# Refining a nanobody against Rhizobium ClpS

The target is the ATP-dependent Clp protease adapter protein ClpS from Rhizobium: MSENTTVKPTTKAKPKLERPKLYKVILLNDDYTPREFVTIVLKSVFRMSAEAGHRVMMTAHRMGLAVVVVCAKDIAETKAKEAVDLAKEAGFPLMFITEPEE

The starting binder is a 123-residue nanobody: QVQLQESGGGLVQAGGSLRLSCAASERISSDYIVGWFRQAPGREREFLAQISLRIGFTYYAESVKDRTTISRDNAKNTVYLEMNNLNADDTGIYFCAARNKDRSRYPFQPQYWGQGTQVTVSS

The site on the target combines helix residues Glu36, Phe37, Ile40, Leu86, Lys88, Glu89 and Ala90 with loop residues Tyr32, Pro34, Gly91, Phe92 and Pro93. The nanobody reaches it with its three binding loops, CDR1, CDR2 and CDR3. Numbering runs sequentially along each chain, without an antibody scheme.

All structures and outcomes here are computed predictions, unverified by experiment. Each design adds substitutions to the working design, the best binder so far, which is initially the starting nanobody.

## Design 1

Isoleucine 33 goes to valine in CDR1, and tyrosine 59 to arginine in CDR2. Ile33 rests on target Gly91, and Tyr59 lies against target Pro34 and Phe92. Relative to the working design, the pair is predicted to bind far worse. No reliable binding arrangement emerges. Valine shortens the reach to the target and arginine replaces a ring with a flexible, charged chain, so either could be responsible.

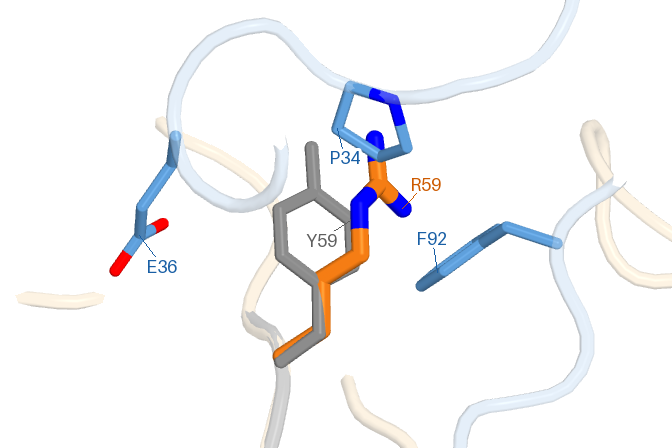
Tyrosine 59 to arginine, overlaid on the earlier pose near target Pro34, Glu36 and Phe92, with the old side chain gray, the new one orange and target residues blue. Only one of the repeated predictions is pictured each time, with dashes for its possible hydrogen bonds; a bond that most other predictions lack is treated as absent in the text.

## Design 2

In CDR2, glutamine 50 goes to leucine and tyrosine 59 to phenylalanine. Gln50 only grazes target Ala90 and Phe92, while Tyr59 sits on target Pro34 and Phe92. Swapped into the working design, these substitutions severely impair predicted binding. The model cannot place the binder with confidence. Both remove polar groups, but their effects cannot be separated here.

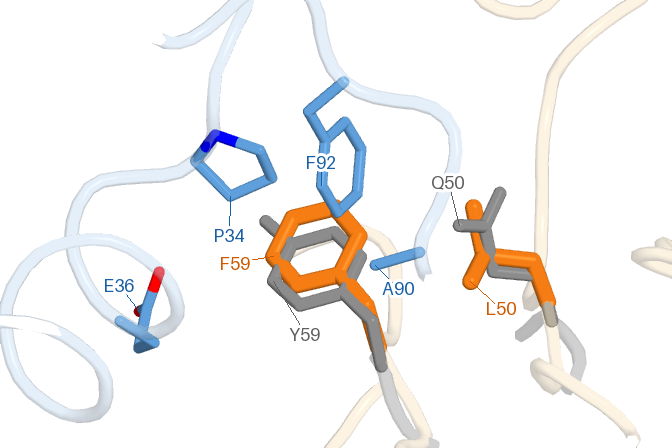
Tyrosine 59 to phenylalanine and glutamine 50 to leucine, with target Pro34, Glu36, Ala90 and Phe92.

## Design 3

In CDR3, arginine 99 goes to tryptophan and aspartate 102 to glycine. Arg99 lies against target Gly91 and hydrogen-bonds to its backbone, and Asp102 brushes target Lys88. With both in place, the target is expected to be engaged far less well. The binder's position becomes uncertain. A rigid tryptophan may be unable to reproduce arginine's hydrogen bond, and glycine may loosen the loop.

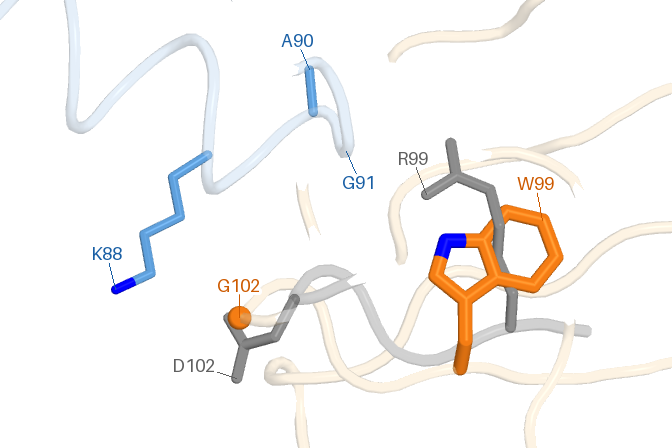
Arginine 99 to tryptophan and aspartate 102 to glycine, beside target Lys88, Ala90 and Gly91.

## Design 4

This design takes isoleucine 33 to valine, arginine 54 to lysine in CDR2, and phenylalanine 108 to leucine in CDR3. Ile33 covers target Gly91, Arg54 forms a salt bridge with target Glu89, and Phe108 skims target Tyr32. The predicted verdict on binding is unfavorable. No dependable pose is found. Each substitution keeps the residue's general chemistry while trimming its size, and none can be singled out.

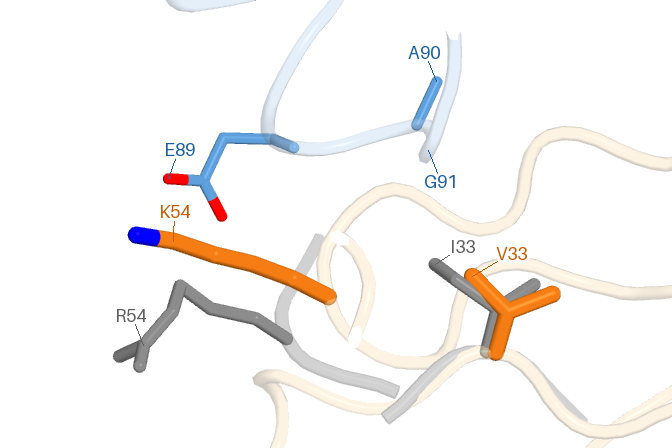
Isoleucine 33 to valine and arginine 54 to lysine, near target Glu89, Ala90 and Gly91.

## Design 5

Phenylalanine 57 goes to proline in CDR2, and proline 107 to serine in CDR3. Phe57 nestles among target Phe37, Ile40, Ala90 and Phe92, and Pro107 leans on target Tyr32. Compared with the working design, this one is predicted to bind much worse. It has no convincing placement. Proline probably cannot cover the hydrophobic patch as an aromatic ring does, and both substitutions alter backbone flexibility.

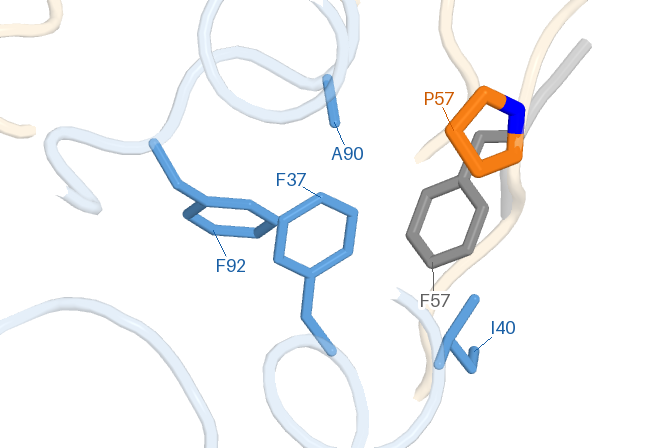
Phenylalanine 57 to proline, overlaid on the earlier pose among target Phe37, Ile40, Ala90 and Phe92.

## Design 6

Lysine 101 goes to isoleucine in CDR3. The lysine runs along target Glu89 and forms a salt bridge with it. Introduced into the working design, the substitution boosts predicted binding. Ile101 makes only light contact with target Lys88 and Glu89. Binder Ser52, already hydrogen-bonded to the backbone of target Glu89, now also presses on Ala90, while binder Ser104 loses its packing on target Pro93.

An exposed salt bridge can be worth little, since both charges must shed water to form it. Removing a positive charge near target Lys88 may also help the binder settle. This becomes the working design.

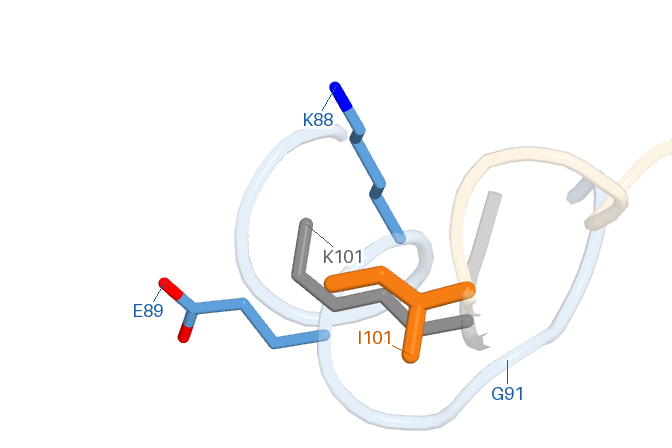
Lysine 101 to isoleucine, beside target Lys88, Glu89 and Gly91.

## Design 7

Tyrosine 59 goes to tryptophan, and arginine 105 to leucine in CDR3. Tyr59 contacts target Pro34 and Phe92, whereas Arg105 just reaches target Tyr32 and Pro93. With these in place, modelled engagement of the target is weaker. Trp59 keeps both contacts and adds target Glu36, and Leu105 grazes only Pro93. The contacts do not explain the decline, a reminder that touching more residues need not help.

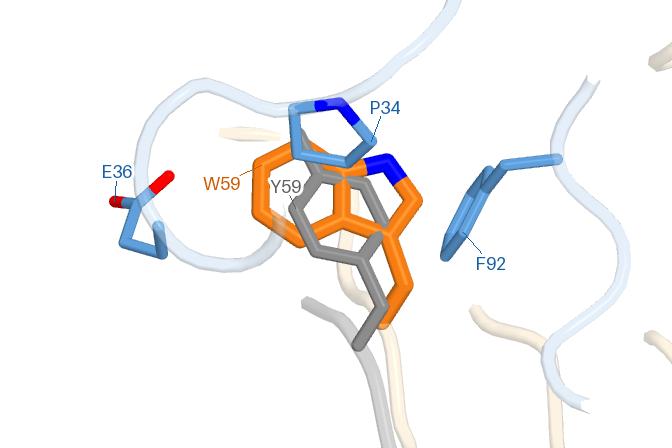
Tyrosine 59 to tryptophan, with target Pro34, Glu36 and Phe92.

## Design 8

Tyrosine 59 goes to phenylalanine alone, removing the hydroxyl from the ring that lies on target Pro34 and Phe92. For predicted binding, the verdict is unfavorable. Phe59 retains both contacts, so lost packing is not an evident cause. The hydroxyl may suit the polar surroundings near target Glu36, although no hydrogen bond is identified.

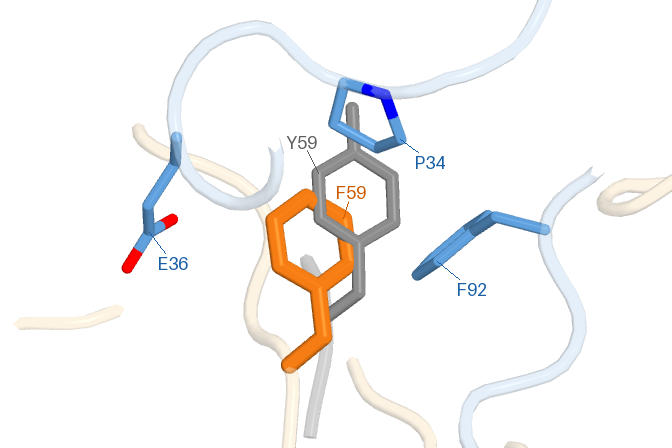
Tyrosine 59 to phenylalanine, near target Pro34, Glu36 and Phe92.

## Design 9

Isoleucine 33, which sits on target Gly91, goes to methionine. Relative to the working design, the predicted binding is far worse. The model finds no trustworthy pose. Glycine has no side chain, so the binder meets the target's backbone directly here. That may demand isoleucine's exact shape, which neither the longer methionine nor the shorter valine supplies.

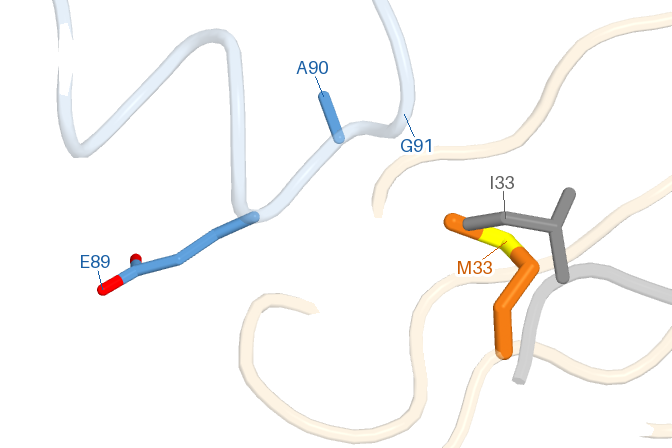
Isoleucine 33 to methionine, facing target Glu89, Ala90 and Gly91.

## Design 10

Isoleucine 101 returns to lysine, and proline 107 goes to aspartate. Ile101 lightly touches target Lys88 and Glu89, and Pro107 rests on target Tyr32. Swapped in together, they impair computed binding. Lys101 regains its salt bridge to target Glu89, but Asp107 has no lasting contact and binder Ser52 loses its packing on target Ala90. Binder Tyr106 and Phe108 now meet target Pro93 and Tyr32, respectively. The reversal of design 6 could account for the decline, so the cost of losing the proline is unclear.

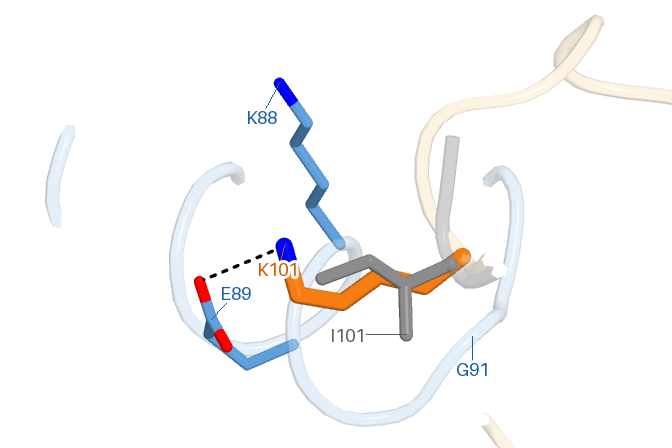
Isoleucine 101 to lysine, with target Lys88, Glu89 and Gly91.

## Design 11

Arginine 99 goes to tyrosine. The arginine packs against target Gly91 and hydrogen-bonds to its backbone. With tyrosine in place, the target is predicted to be engaged far less well. No well-defined complex results. This lone substitution shows that the position matters, probably because arginine's long, flexible chain delivers a hydrogen-bond donor where an aromatic ring cannot.

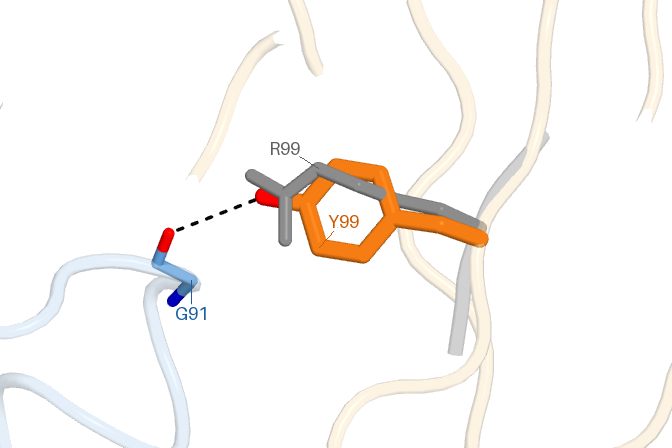
Arginine 99 to tyrosine, next to target Gly91.

## Design 12

Isoleucine 33 goes to valine, phenylalanine 57 to threonine, and isoleucine 101 to leucine. The old residues respectively cover target Gly91, fill the patch of target Phe37, Ile40, Ala90 and Phe92, and brush target Lys88 and Glu89. The computed verdict on binding is strongly unfavorable. The binder's placement is again unresolved. A small, polar threonine is a plausible cause, but Val33 is also a suspect.

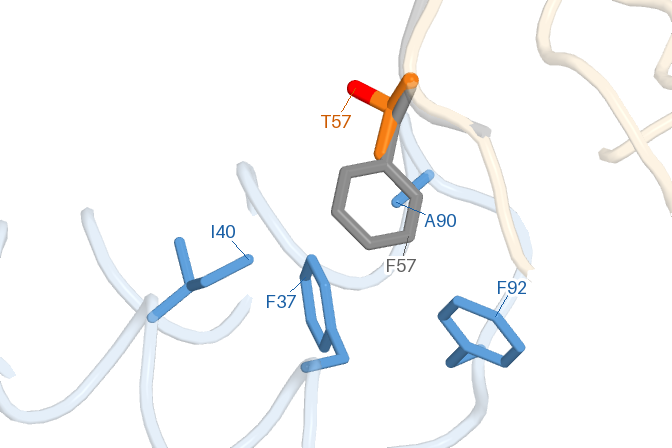
Phenylalanine 57 to threonine, overlaid on the earlier pose with target Phe37, Ile40, Ala90 and Phe92.

## Design 13

Isoleucine 101 goes to lysine, and phenylalanine 108 to glycine. Both old residues make glancing contacts, Ile101 with target Lys88 and Glu89, and Phe108 with target Tyr32 and Phe92. Against the working design, this one is expected to bind worse. The salt bridge to target Glu89 returns, Gly108 makes no steady contact, and binder Arg105 and Tyr106 settle on target Pro93. As in design 10, the restored lysine may be enough to explain the result.

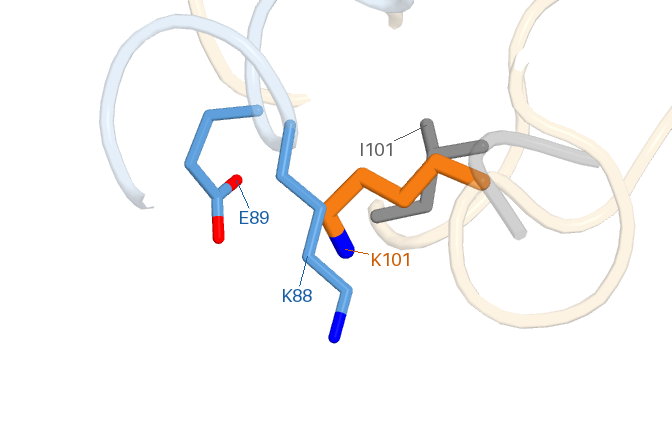
Isoleucine 101 to lysine, beside target Lys88 and Glu89.

## Design 14

Arginine 105, in slight contact with target Tyr32 and Pro93, goes to histidine. The swap leaves predicted binding about the same. His105 grazes only target Pro93, suggesting a peripheral position whose positive charge contributes little. The working design keeps its arginine.

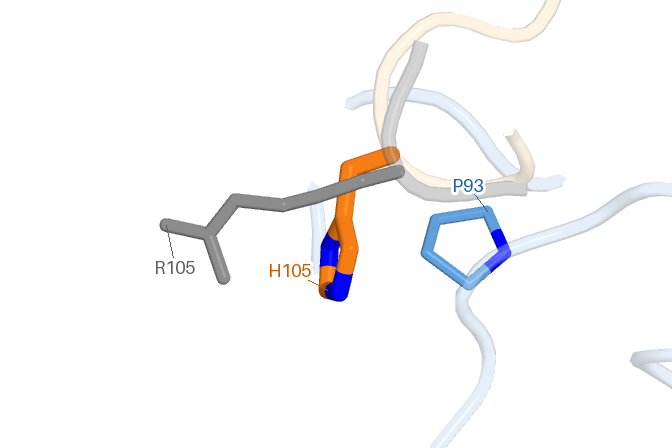
Arginine 105 to histidine, near target Pro93.

## Design 15

Isoleucine 55 goes to asparagine in CDR2. The isoleucine lies against target Glu89 and Ala90. With asparagine in place, modelled engagement is far poorer. No credible pose remains. Although Glu89 is charged at its tip, its stem and the neighboring alanine offer a nonpolar surface, which probably suits a hydrocarbon better than an amide of similar size.

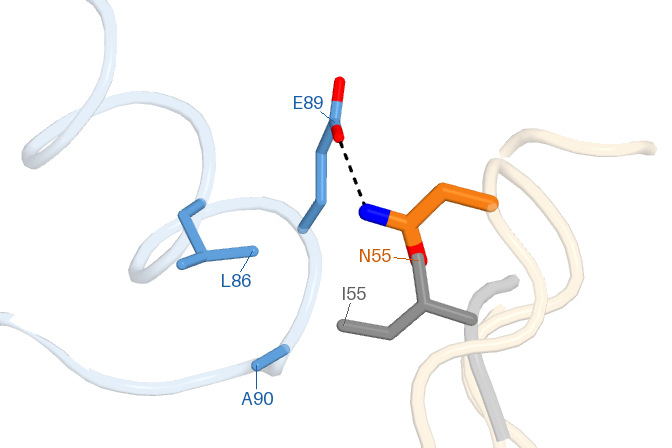
Isoleucine 55 to asparagine, with target Leu86, Glu89 and Ala90.

## Design 16

Phenylalanine 57 goes to tyrosine, and aspartate 102 to asparagine. Phe57 occupies the patch of target Phe37, Ile40, Ala90 and Phe92, and Asp102 at this stage forms a salt bridge with target Lys88. The predicted verdict on binding is favorable. Tyr57 keeps those contacts except Ile40, and Asn102 hydrogen-bonds to Lys88. The ring is preserved, and a neutral amide may be cheaper to strip of water than a carboxylate, though neither substitution can be credited alone. Both enter the working design.

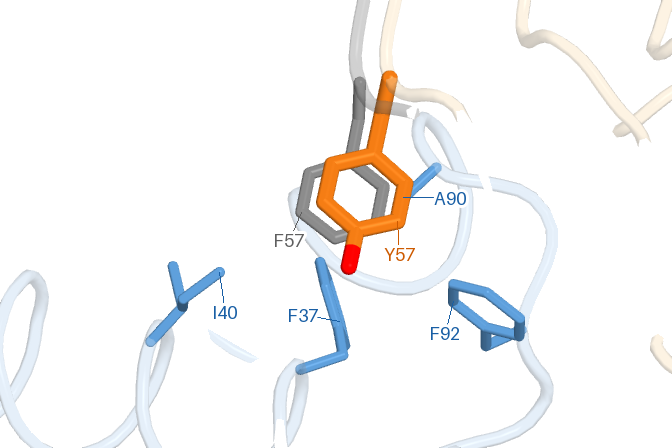
Phenylalanine 57 to tyrosine, among target Phe37, Ile40, Ala90 and Phe92.

## Design 17

Arginine 54 goes to lysine, asparagine 100 to aspartate in CDR3, and phenylalanine 108 to leucine. Arg54 packs against target Glu89 and forms a salt bridge with it, Asn100 has no steady target contact, and Phe108 skims target Tyr32. Relative to the working design, the trio is predicted to bind better. Lys54 keeps the packing without the salt bridge, Asp100 stays clear of the target, and Leu108 fits against target Tyr32 and Pro93.

The snugger leucine is a plausible contributor, but is not tested alone. Lys54 and Leu108 also appear in design 4, which points to Val33 as the trouble there, although the backgrounds differ. All three substitutions are carried forward.

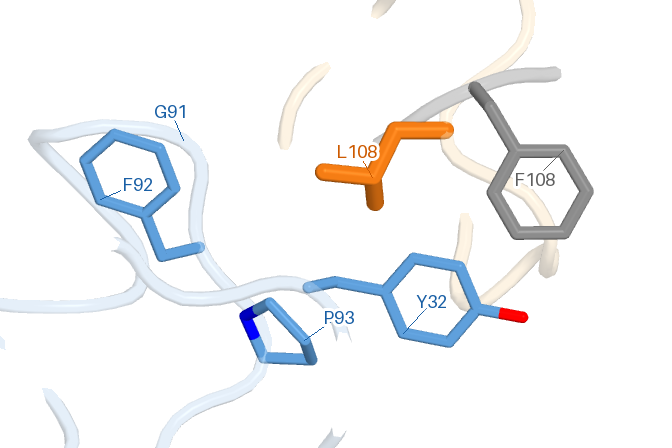
Phenylalanine 108 to leucine, with target Tyr32, Gly91, Phe92 and Pro93.

## Design 18

Tyrosine 59 goes to arginine, isoleucine 101 to valine, and tyrosine 106 to arginine in CDR3. Tyr59 lies on target Pro34 and Phe92, Ile101 brushes target Lys88, Glu89 and Gly91, and Tyr106 now rests on target Tyr32 and Pro93. Swapped in, these sharply impair predicted binding. The model cannot settle on a pose. Putting two charges where rings meet prolines and aromatic residues probably disrupts packing, though valine may contribute.

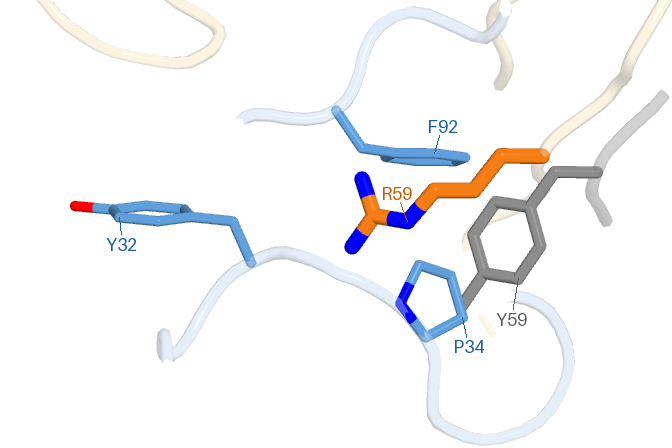
Tyrosine 59 to arginine, near target Tyr32, Pro34 and Phe92.

## Design 19

Arginine 99 goes to glycine, and tyrosine 106 to phenylalanine. Arg99 holds target Gly91 through packing and a backbone hydrogen bond, and Tyr106 contacts target Tyr32 and Pro93. With both in place, the target is expected to be engaged far less well. Gly99 has no stable contact, Phe106 shifts to target Phe92, and binder Lys54 gains a salt bridge with target Glu89. Losing the arginine is the likelier cause, given design 11.

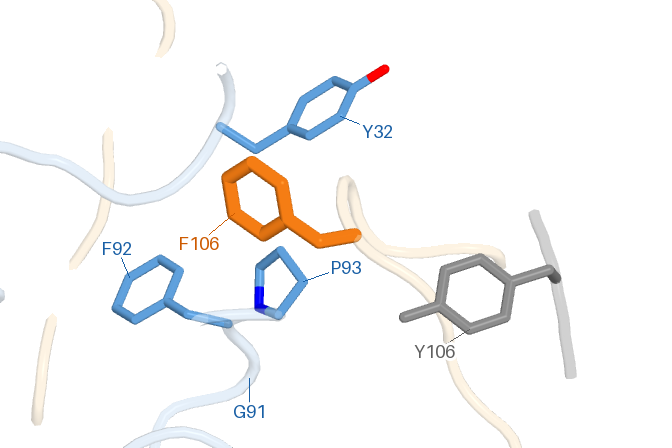
Tyrosine 106 to phenylalanine, with the old binder overlaid on the new pose beside target Tyr32, Gly91, Phe92 and Pro93.

## The final design

The best overall is design 17: QVQLQESGGGLVQAGGSLRLSCAASERISSDYIVGWFRQAPGREREFLAQISLKIGYTYYAESVKDRTTISRDNAKNTVYLEMNNLNADDTGIYFCAARDINRSRYPLQPQYWGQGTQVTVSS

It differs from the start by Lys54, Tyr57, Asp100, Ile101, Asn102 and Leu108, and is predicted to bind far better, with moderate confidence in the modelled interface. In this complex Tyr57 also reaches target Ile40, and the binder's framework Lys65 forms a salt bridge with target Glu36.

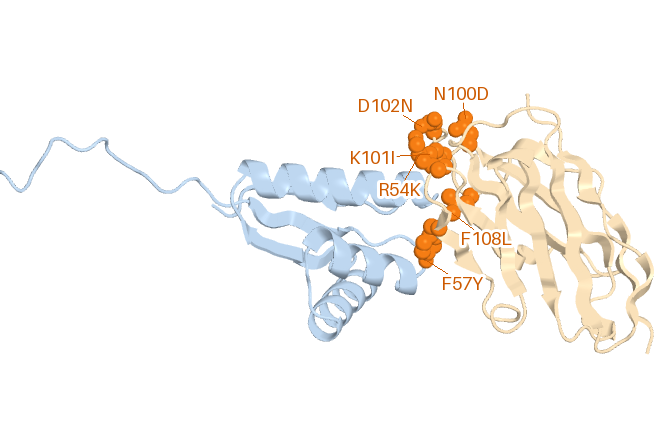
The final complex, with the target pale blue, the binder pale orange and side chains that differ from the start as orange spheres.

## What this target wants from a binder

The predictions favor close packing around target Glu89 to Pro93 and the neighboring nonpolar residues. In the binder, Ile33 and Arg99 hold target Gly91, while Ser52 and the hydrophobic Ile55 hold target Glu89 and Ala90. Position 57 appears to need an aromatic ring for the patch around target Phe37, and position 59 favors tyrosine against target Pro34 and Phe92. Binder Tyr106 and Leu108 cover target Tyr32 and Pro93, with Pro107 also on Tyr32, though these three are only ever changed in combination.

Salt bridges to target Lys88 and Glu89 look dispensable. Isoleucine is favored over lysine at binder position 101, asparagine serves at 102, and 105 tolerates histidine. The predictions argue against replacing Arg99, reshaping Ile33, making position 55 polar, removing the ring at 57 or altering Tyr59.